Mutating an antibody Fv against a DUF1922 domain

The target is a DUF1922 domain-containing protein from Thermoprotei: MLVSARYRCVVCGRVFPKGQGIVLSYGDLTLSFHSSRCASRFFKSLVERVPREELKGYVKKIMEEYEEALSQREKARAKKI

The starting binder is an antibody Fv: VH: DVQLKQSGPGLVQPSQSLSITCTVSGFSLTSYAVHWVRQSPGKGLEWLGVILPGGLIIYNAAFISRLTISKDNSKSQVFFKMNSLQANDTGIYYCGRTEGLKGMDYWGQGTSVTVSS VL: DIQMTQTTSSLSASLGDRVTISCRASQDGGVGPNWYQQKPDGTVKLLIYYVAKLQSGVPSRFSGSGSGTDYSLTISNLEQEDIATYFCQQQSPFSVTFGGGTKLEIK

This is the structural model for those sequences.
């Protein structure tokens, strides 16, 4: 019987209990991060290794989505009851 | 016509597993994320996890030890399996899709799950 | 995780009224909350995303507003079909949370 399931952060090695941190699955791989900062470091490393040509469409689409979200947020601020 | 149709058992015995298949039509699983959400009288709406267009899965940390989400893009199916069900897992389980940063614009019809004691 | 609080669990109003449903986030989530309508039969429908953007096919009597941590859904000219429970919802980078819901009844 496990007292609690534990995970090891793939970025910093810190061990953390079930219910804390960030645990992602990608196929057979488990990506465990004890904090958002460690997750950010991992995804930065991932993006650094991907050729620009493979990313450019996604980068542009993501930027457009945030631009729309920010525009709507500005409009919502102006529509206070 | 966008649809998400859910299948799976409605009555589950304690400590058994729950399996639900969400079959989608009118969109591609390579372009839309699929979320799983449950609803119970005591806890309201609870997000359980998401499988993203690229195949990355994000779980609610509270469920990670007993929840598996997967998909088959070519069959337009998303699979939900949760182990070790208890009485407090009784509720209605939904799948729903999102595009990018937007909300869940289409939901499945729900699967009513009762964990009998 | 960002916690979402809807302090009003139920609300009664008359047809034609203007109704405001409130939602408070424990912190600013960046991309603002979404709003959902759940009918008594369990059917769920997205009303608003990005704080104030009206989902296609949703009547213009629905609107969203707010900033920072305080957000509202407003229903103008209340109709019989608006009997439902309304939920706000916010995303964190690796999680999603819902408000407790506000049940709307028409007198």

Binder residues are marked HC (heavy chain) or LC (light chain) and numbered sequentially along each chain; unmarked residues are the target's. The site spans a strand carrying Ile22 to Tyr26, met mainly by HC CDR2, and a helical face from Glu65 to Arg77, met mainly by the LC. All structures and binding effects here are computed, and none is measured.

Is the LC phenylalanine 94 to tyrosine variant predicted to outperform the starting design? This CDR3 ring rests against Ile22, Leu24, Ala39 and Phe43. Yes, it outperforms and becomes the current lead. Tyrosine keeps these contacts except Phe43. Its hydroxyl may suit a partly exposed position, though the contacts do not explain the gain.

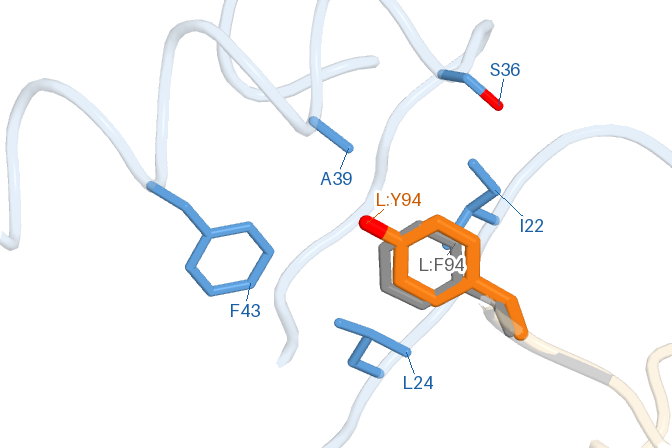
LC phenylalanine 94 to tyrosine near Ile22, Leu24, Ala39 and Phe43, with the old side chain gray, the new one orange and target residues blue. Each close-up shows one of several predicted models, with close polar atoms joined by dashes; the text follows the consensus of the predictions, so the two can differ.

Which way does LC glutamine 91 to asparagine shift predicted affinity? The glutamine has no stable target contact. Neither way, so the current lead stays. Asparagine also makes none, and although HC Ile64 now meets Lys18, the shorter amide seems to matter little.

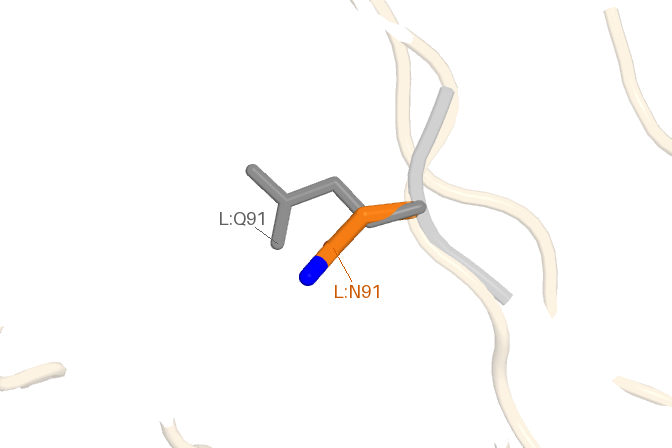
LC glutamine 91 to asparagine, with no target residue close enough to show.

True or false: HC leucine 56 to threonine with LC tyrosine 94 to histidine would cost predicted binding? The leucine lies against Leu24 and Tyr26, the tyrosine against Ile22, Leu24 and Ala39. True, and the loss is large. No reliable binding arrangement emerges. Smaller, more polar side chains probably cover the hydrophobic patch around Leu24 poorly, but either mutation could be responsible.

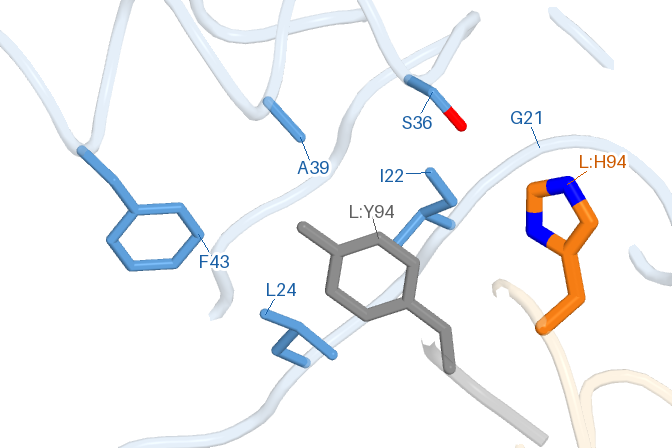
LC tyrosine 94 to histidine, overlaid on the earlier design's pose near Ile22, Leu24, Ala39 and Phe43.

Is the LC glycine 30 to glutamine variant a poorer predicted binder than the current lead? The glycine's backbone hydrogen-bonds to Arg73. No, it is better, and it takes the lead. Glutamine only grazes Tyr66 and Arg73, while LC Gly29 takes up the backbone bond and HC Ile64 meets Lys18. Replacing a flexible glycine may help settle this CDR1 loop.

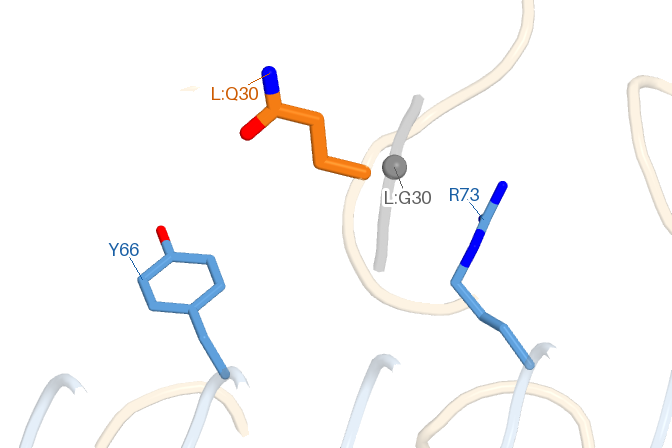
LC glycine 30 to glutamine beside Tyr66 and Arg73.

Should LC valine 31 to isoleucine with LC tyrosine 94 to phenylalanine outperform the current lead? The valine touches Tyr66 and Ala69, and the tyrosine now touches Ile22 and Leu24. No, the pair is predicted to underperform. Phenylalanine keeps both partners, but isoleucine loses Ala69, and LC Gly29 releases Arg73. Extra bulk may displace the loop, though losing the hydroxyl could itself explain the drop.

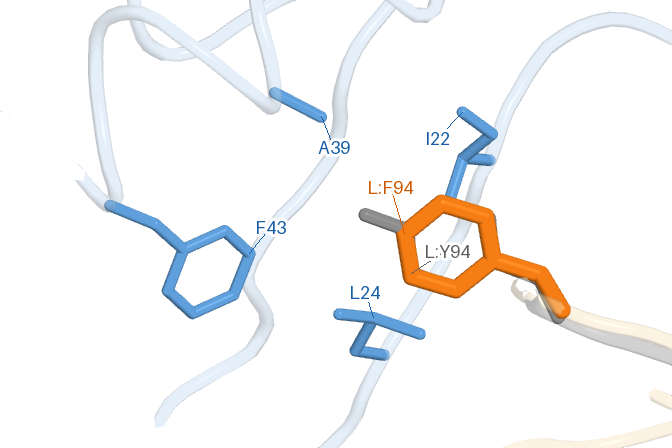
LC tyrosine 94 to phenylalanine near Ile22, Leu24, Ala39 and Phe43.

Where does affinity go with HC glycine 55 to serine and LC tyrosine 94 to phenylalanine? The glycine skims Ser25, Tyr26 and Gly27; the tyrosine rests on Ile22 and Leu24. Downward, in the prediction. Serine skims Ser25 and Tyr26, phenylalanine adds Ala39 and Phe43, and LC Lys53 gains a salt bridge to Glu68. These added contacts do not explain a decline, and serine's share in it is unknown.

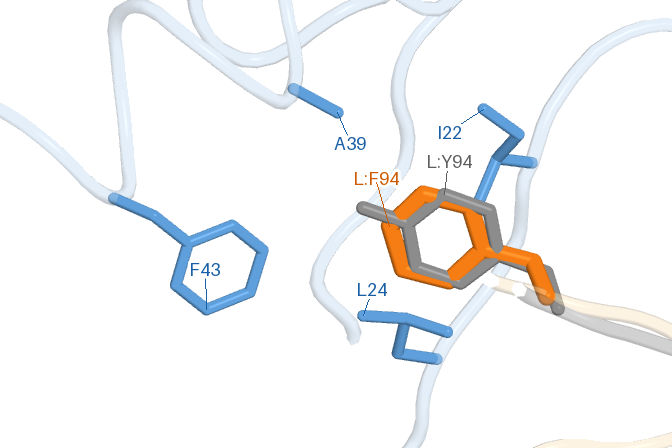
LC tyrosine 94 to phenylalanine, shown with Ile22, Leu24, Ala39 and Phe43.

True or false: LC glycine 32 to aspartate would weaken modelled binding? The glycine makes only glancing contact with Arg73. True, and severely. Aspartate forms a salt bridge with Arg73, but LC Asp28 and LC Gly29 lose their bonds to it, and LC Val31 leaves Tyr66. A side chain here seems to disrupt the loop's existing grip, outweighing the new charge pair.

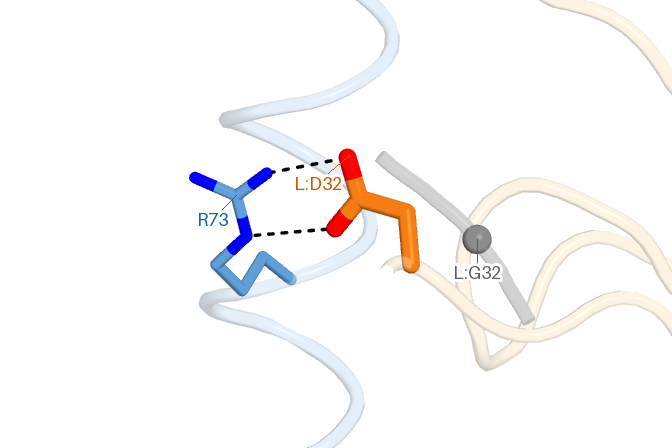
LC glycine 32 to aspartate beside Arg73.

Does combining HC leucine 52 to alanine with HC glycine 55 to glutamate give a poorer binder? The leucine has no lasting target contact, and the glycine brushes Ser25, Tyr26 and Gly27. No, it gives a better predicted binder, which becomes the current lead. Alanine makes no steady contact either, and glutamate brushes the same residues. The contacts leave the gain unexplained, and neither mutation can be credited alone.

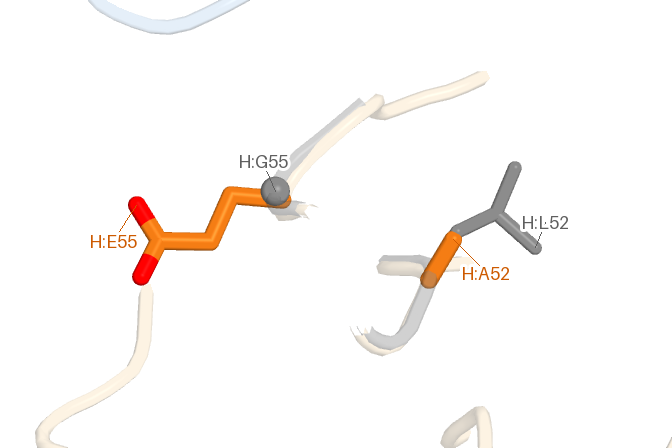
HC leucine 52 to alanine and HC glycine 55 to glutamate, with no target residue close enough to show.

Does HC glycine 100 to proline with HC leucine 101 to serine beat the current lead? In CDR3, the glycine grazes Glu65 and the leucine presses against Glu65 and Tyr66. No, predicted binding is far worse. Both new residues merely graze Glu65, and HC Ile64 loses Lys18, though LC Tyr94 gains Ala39. Losing leucine's hydrophobic contact with Tyr66 is a likely cause, and proline may also distort the loop.

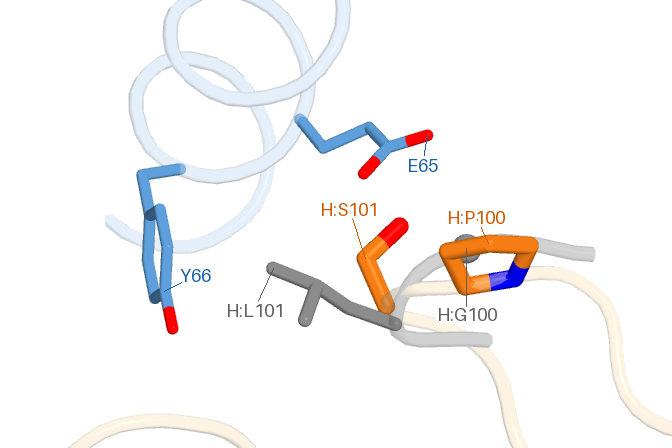
HC glycine 100 to proline and HC leucine 101 to serine near Glu65 and Tyr66.

How does LC glutamine 91 to asparagine shift affinity in the present background? The glutamine still lacks a stable target contact. Predicted affinity is essentially unchanged, and the mutation is not kept. Asparagine again finds no partner, suggesting that either amide serves.

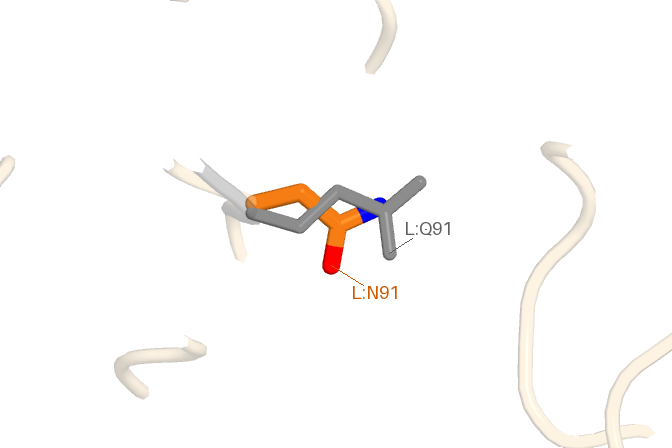
LC glutamine 91 to asparagine, with no target residue within drawing range.

True or false: LC glutamine 30 to glycine with LC tyrosine 94 to phenylalanine would cost binding? In the current lead, the glutamine's backbone bonds to Arg73, and the tyrosine touches Ile22 and Leu24. True, predicted binding is lost. Glycine keeps the backbone bond, phenylalanine adds Ala39 and Phe43, and HC Ser65 rests against Lys18. The contacts do not explain the loss, but it agrees with the earlier gains from the opposite mutations.

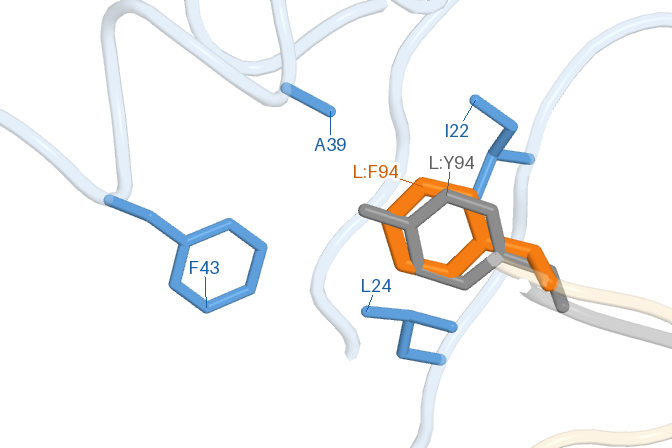
LC tyrosine 94 to phenylalanine among Ile22, Leu24, Ala39 and Phe43.

Is the LC serine 92 to glycine variant a poorer binder? This CDR3 serine has no consistent target contact. No, it is predicted to be equivalent, and the current lead stands. Glycine has none either, so the hydroxyl appears dispensable.

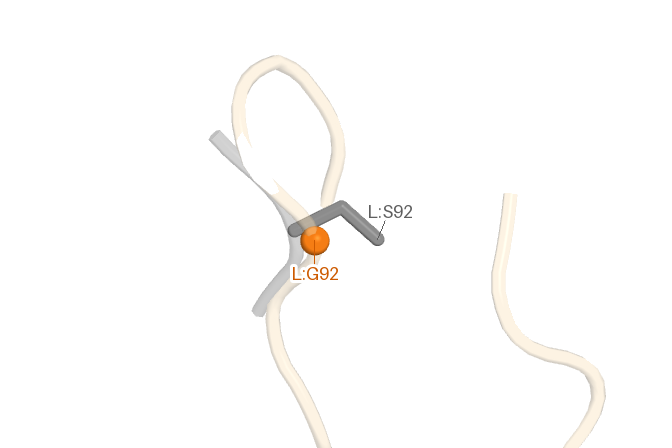
LC serine 92 to glycine, with no target residue close enough to show.

Would LC aspartate 28 to serine with LC glycine 32 to arginine outperform the current lead? The aspartate forms a salt bridge with Arg73, which the glycine only skims. No, it is predicted to do far worse, with no dependable pose. Removing the acid while adding a bulky positive charge probably undermines the hold on Arg73, though the two effects are not separated.

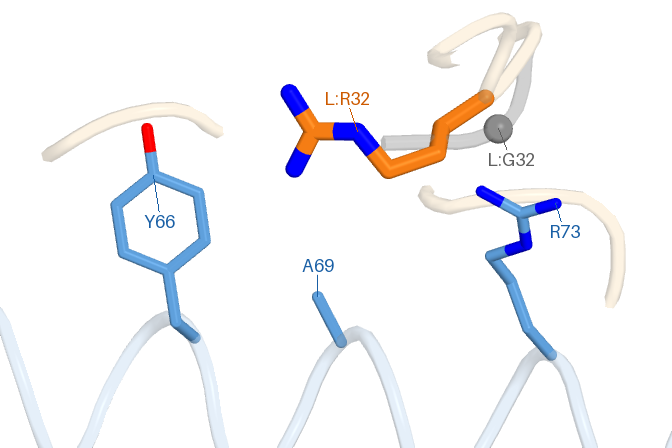
LC glycine 32 to arginine, overlaid on the earlier design's pose near Tyr66, Ala69 and Arg73.

Which way do LC tyrosine 49 to histidine and LC valine 51 to leucine move affinity? The framework tyrosine brushes Glu68, and the CDR2 valine sits against Ala76. Neither way appreciably, by prediction, so neither is kept. Histidine has no steady contact, while leucine reaches both Arg73 and Ala76. LC Lys53 gains a salt bridge to Glu68 and LC Ser67 loses Arg77, so gains and losses may cancel.

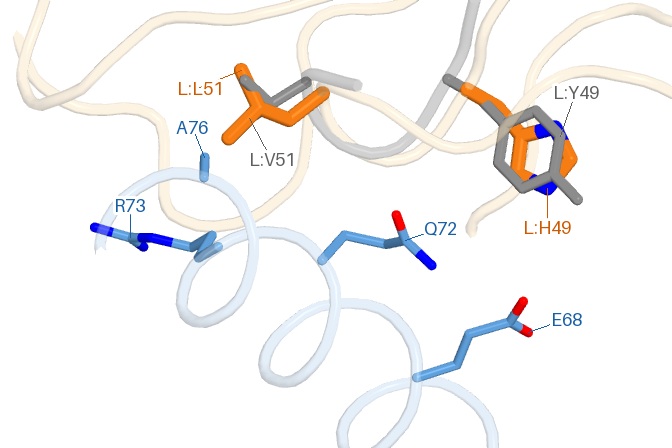
LC tyrosine 49 to histidine and LC valine 51 to leucine near Glu68, Gln72, Arg73 and Ala76.

True or false: HC glycine 54 to aspartate with HC leucine 56 to methionine would cost binding? The glycine grazes Tyr26, and the leucine lies against Leu24 and Tyr26. True, predicted binding falls sharply, and no trustworthy pose is found. The loop may need glycine's flexibility, leucine's branched shape, or both.

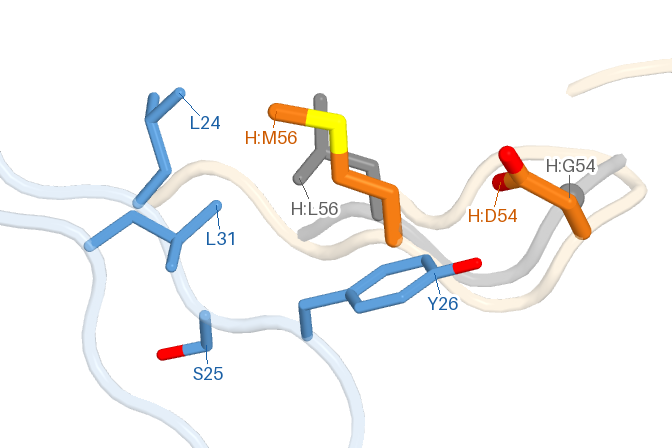
HC glycine 54 to aspartate and HC leucine 56 to methionine, overlaid on the earlier design's pose near Leu24, Ser25, Tyr26 and Leu31.

The best design carries HC Ala52, HC Glu55, LC Gln30 and LC Tyr94, and is predicted to bind far better than the start, with a confidently modelled interface: VH: DVQLKQSGPGLVQPSQSLSITCTVSGFSLTSYAVHWVRQSPGKGLEWLGVIAPGELIIYNAAFISRLTISKDNSKSQVFFKMNSLQANDTGIYYCGRTEGLKGMDYWGQGTSVTVSS VL: DIQMTQTTSSLSASLGDRVTISCRASQDGQVGPNWYQQKPDGTVKLLIYYVAKLQSGVPSRFSGSGSGTDYSLTISNLEQEDIATYFCQQQSPYSVTFGGGTKLEIK

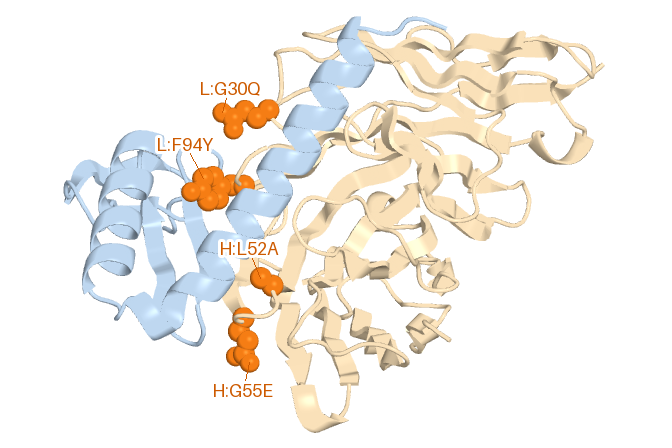
The final complex, with the target pale blue, the binder pale orange and side chains that differ from the start as orange spheres.

What does this target want from a binder? Along the strand, the predictions favor hydrophobic cover from HC Leu56 and HC Ile58, a backbone hydrogen bond from HC Ile57 to Ser25, and tyrosine over phenylalanine at LC 94. On the helix, they favor hydrophobic HC Leu101 and LC Val31 against Tyr66, with acidic LC Asp28 and the neighboring backbone holding Arg73. Aromatic LC Tyr50 also lies along this face, although it was never varied. Glutamine is preferred to glycine at LC 30, and HC Ala52 with HC Glu55 is favored as a pair.

The predictions argue against charged side chains at LC 32 and, from paired mutations only, against replacing HC Leu56, HC Leu101, LC Asp28, HC Gly54 or HC Gly100. An added salt bridge or hydrophobic contact does not by itself mean better predicted binding, especially when existing contacts are displaced.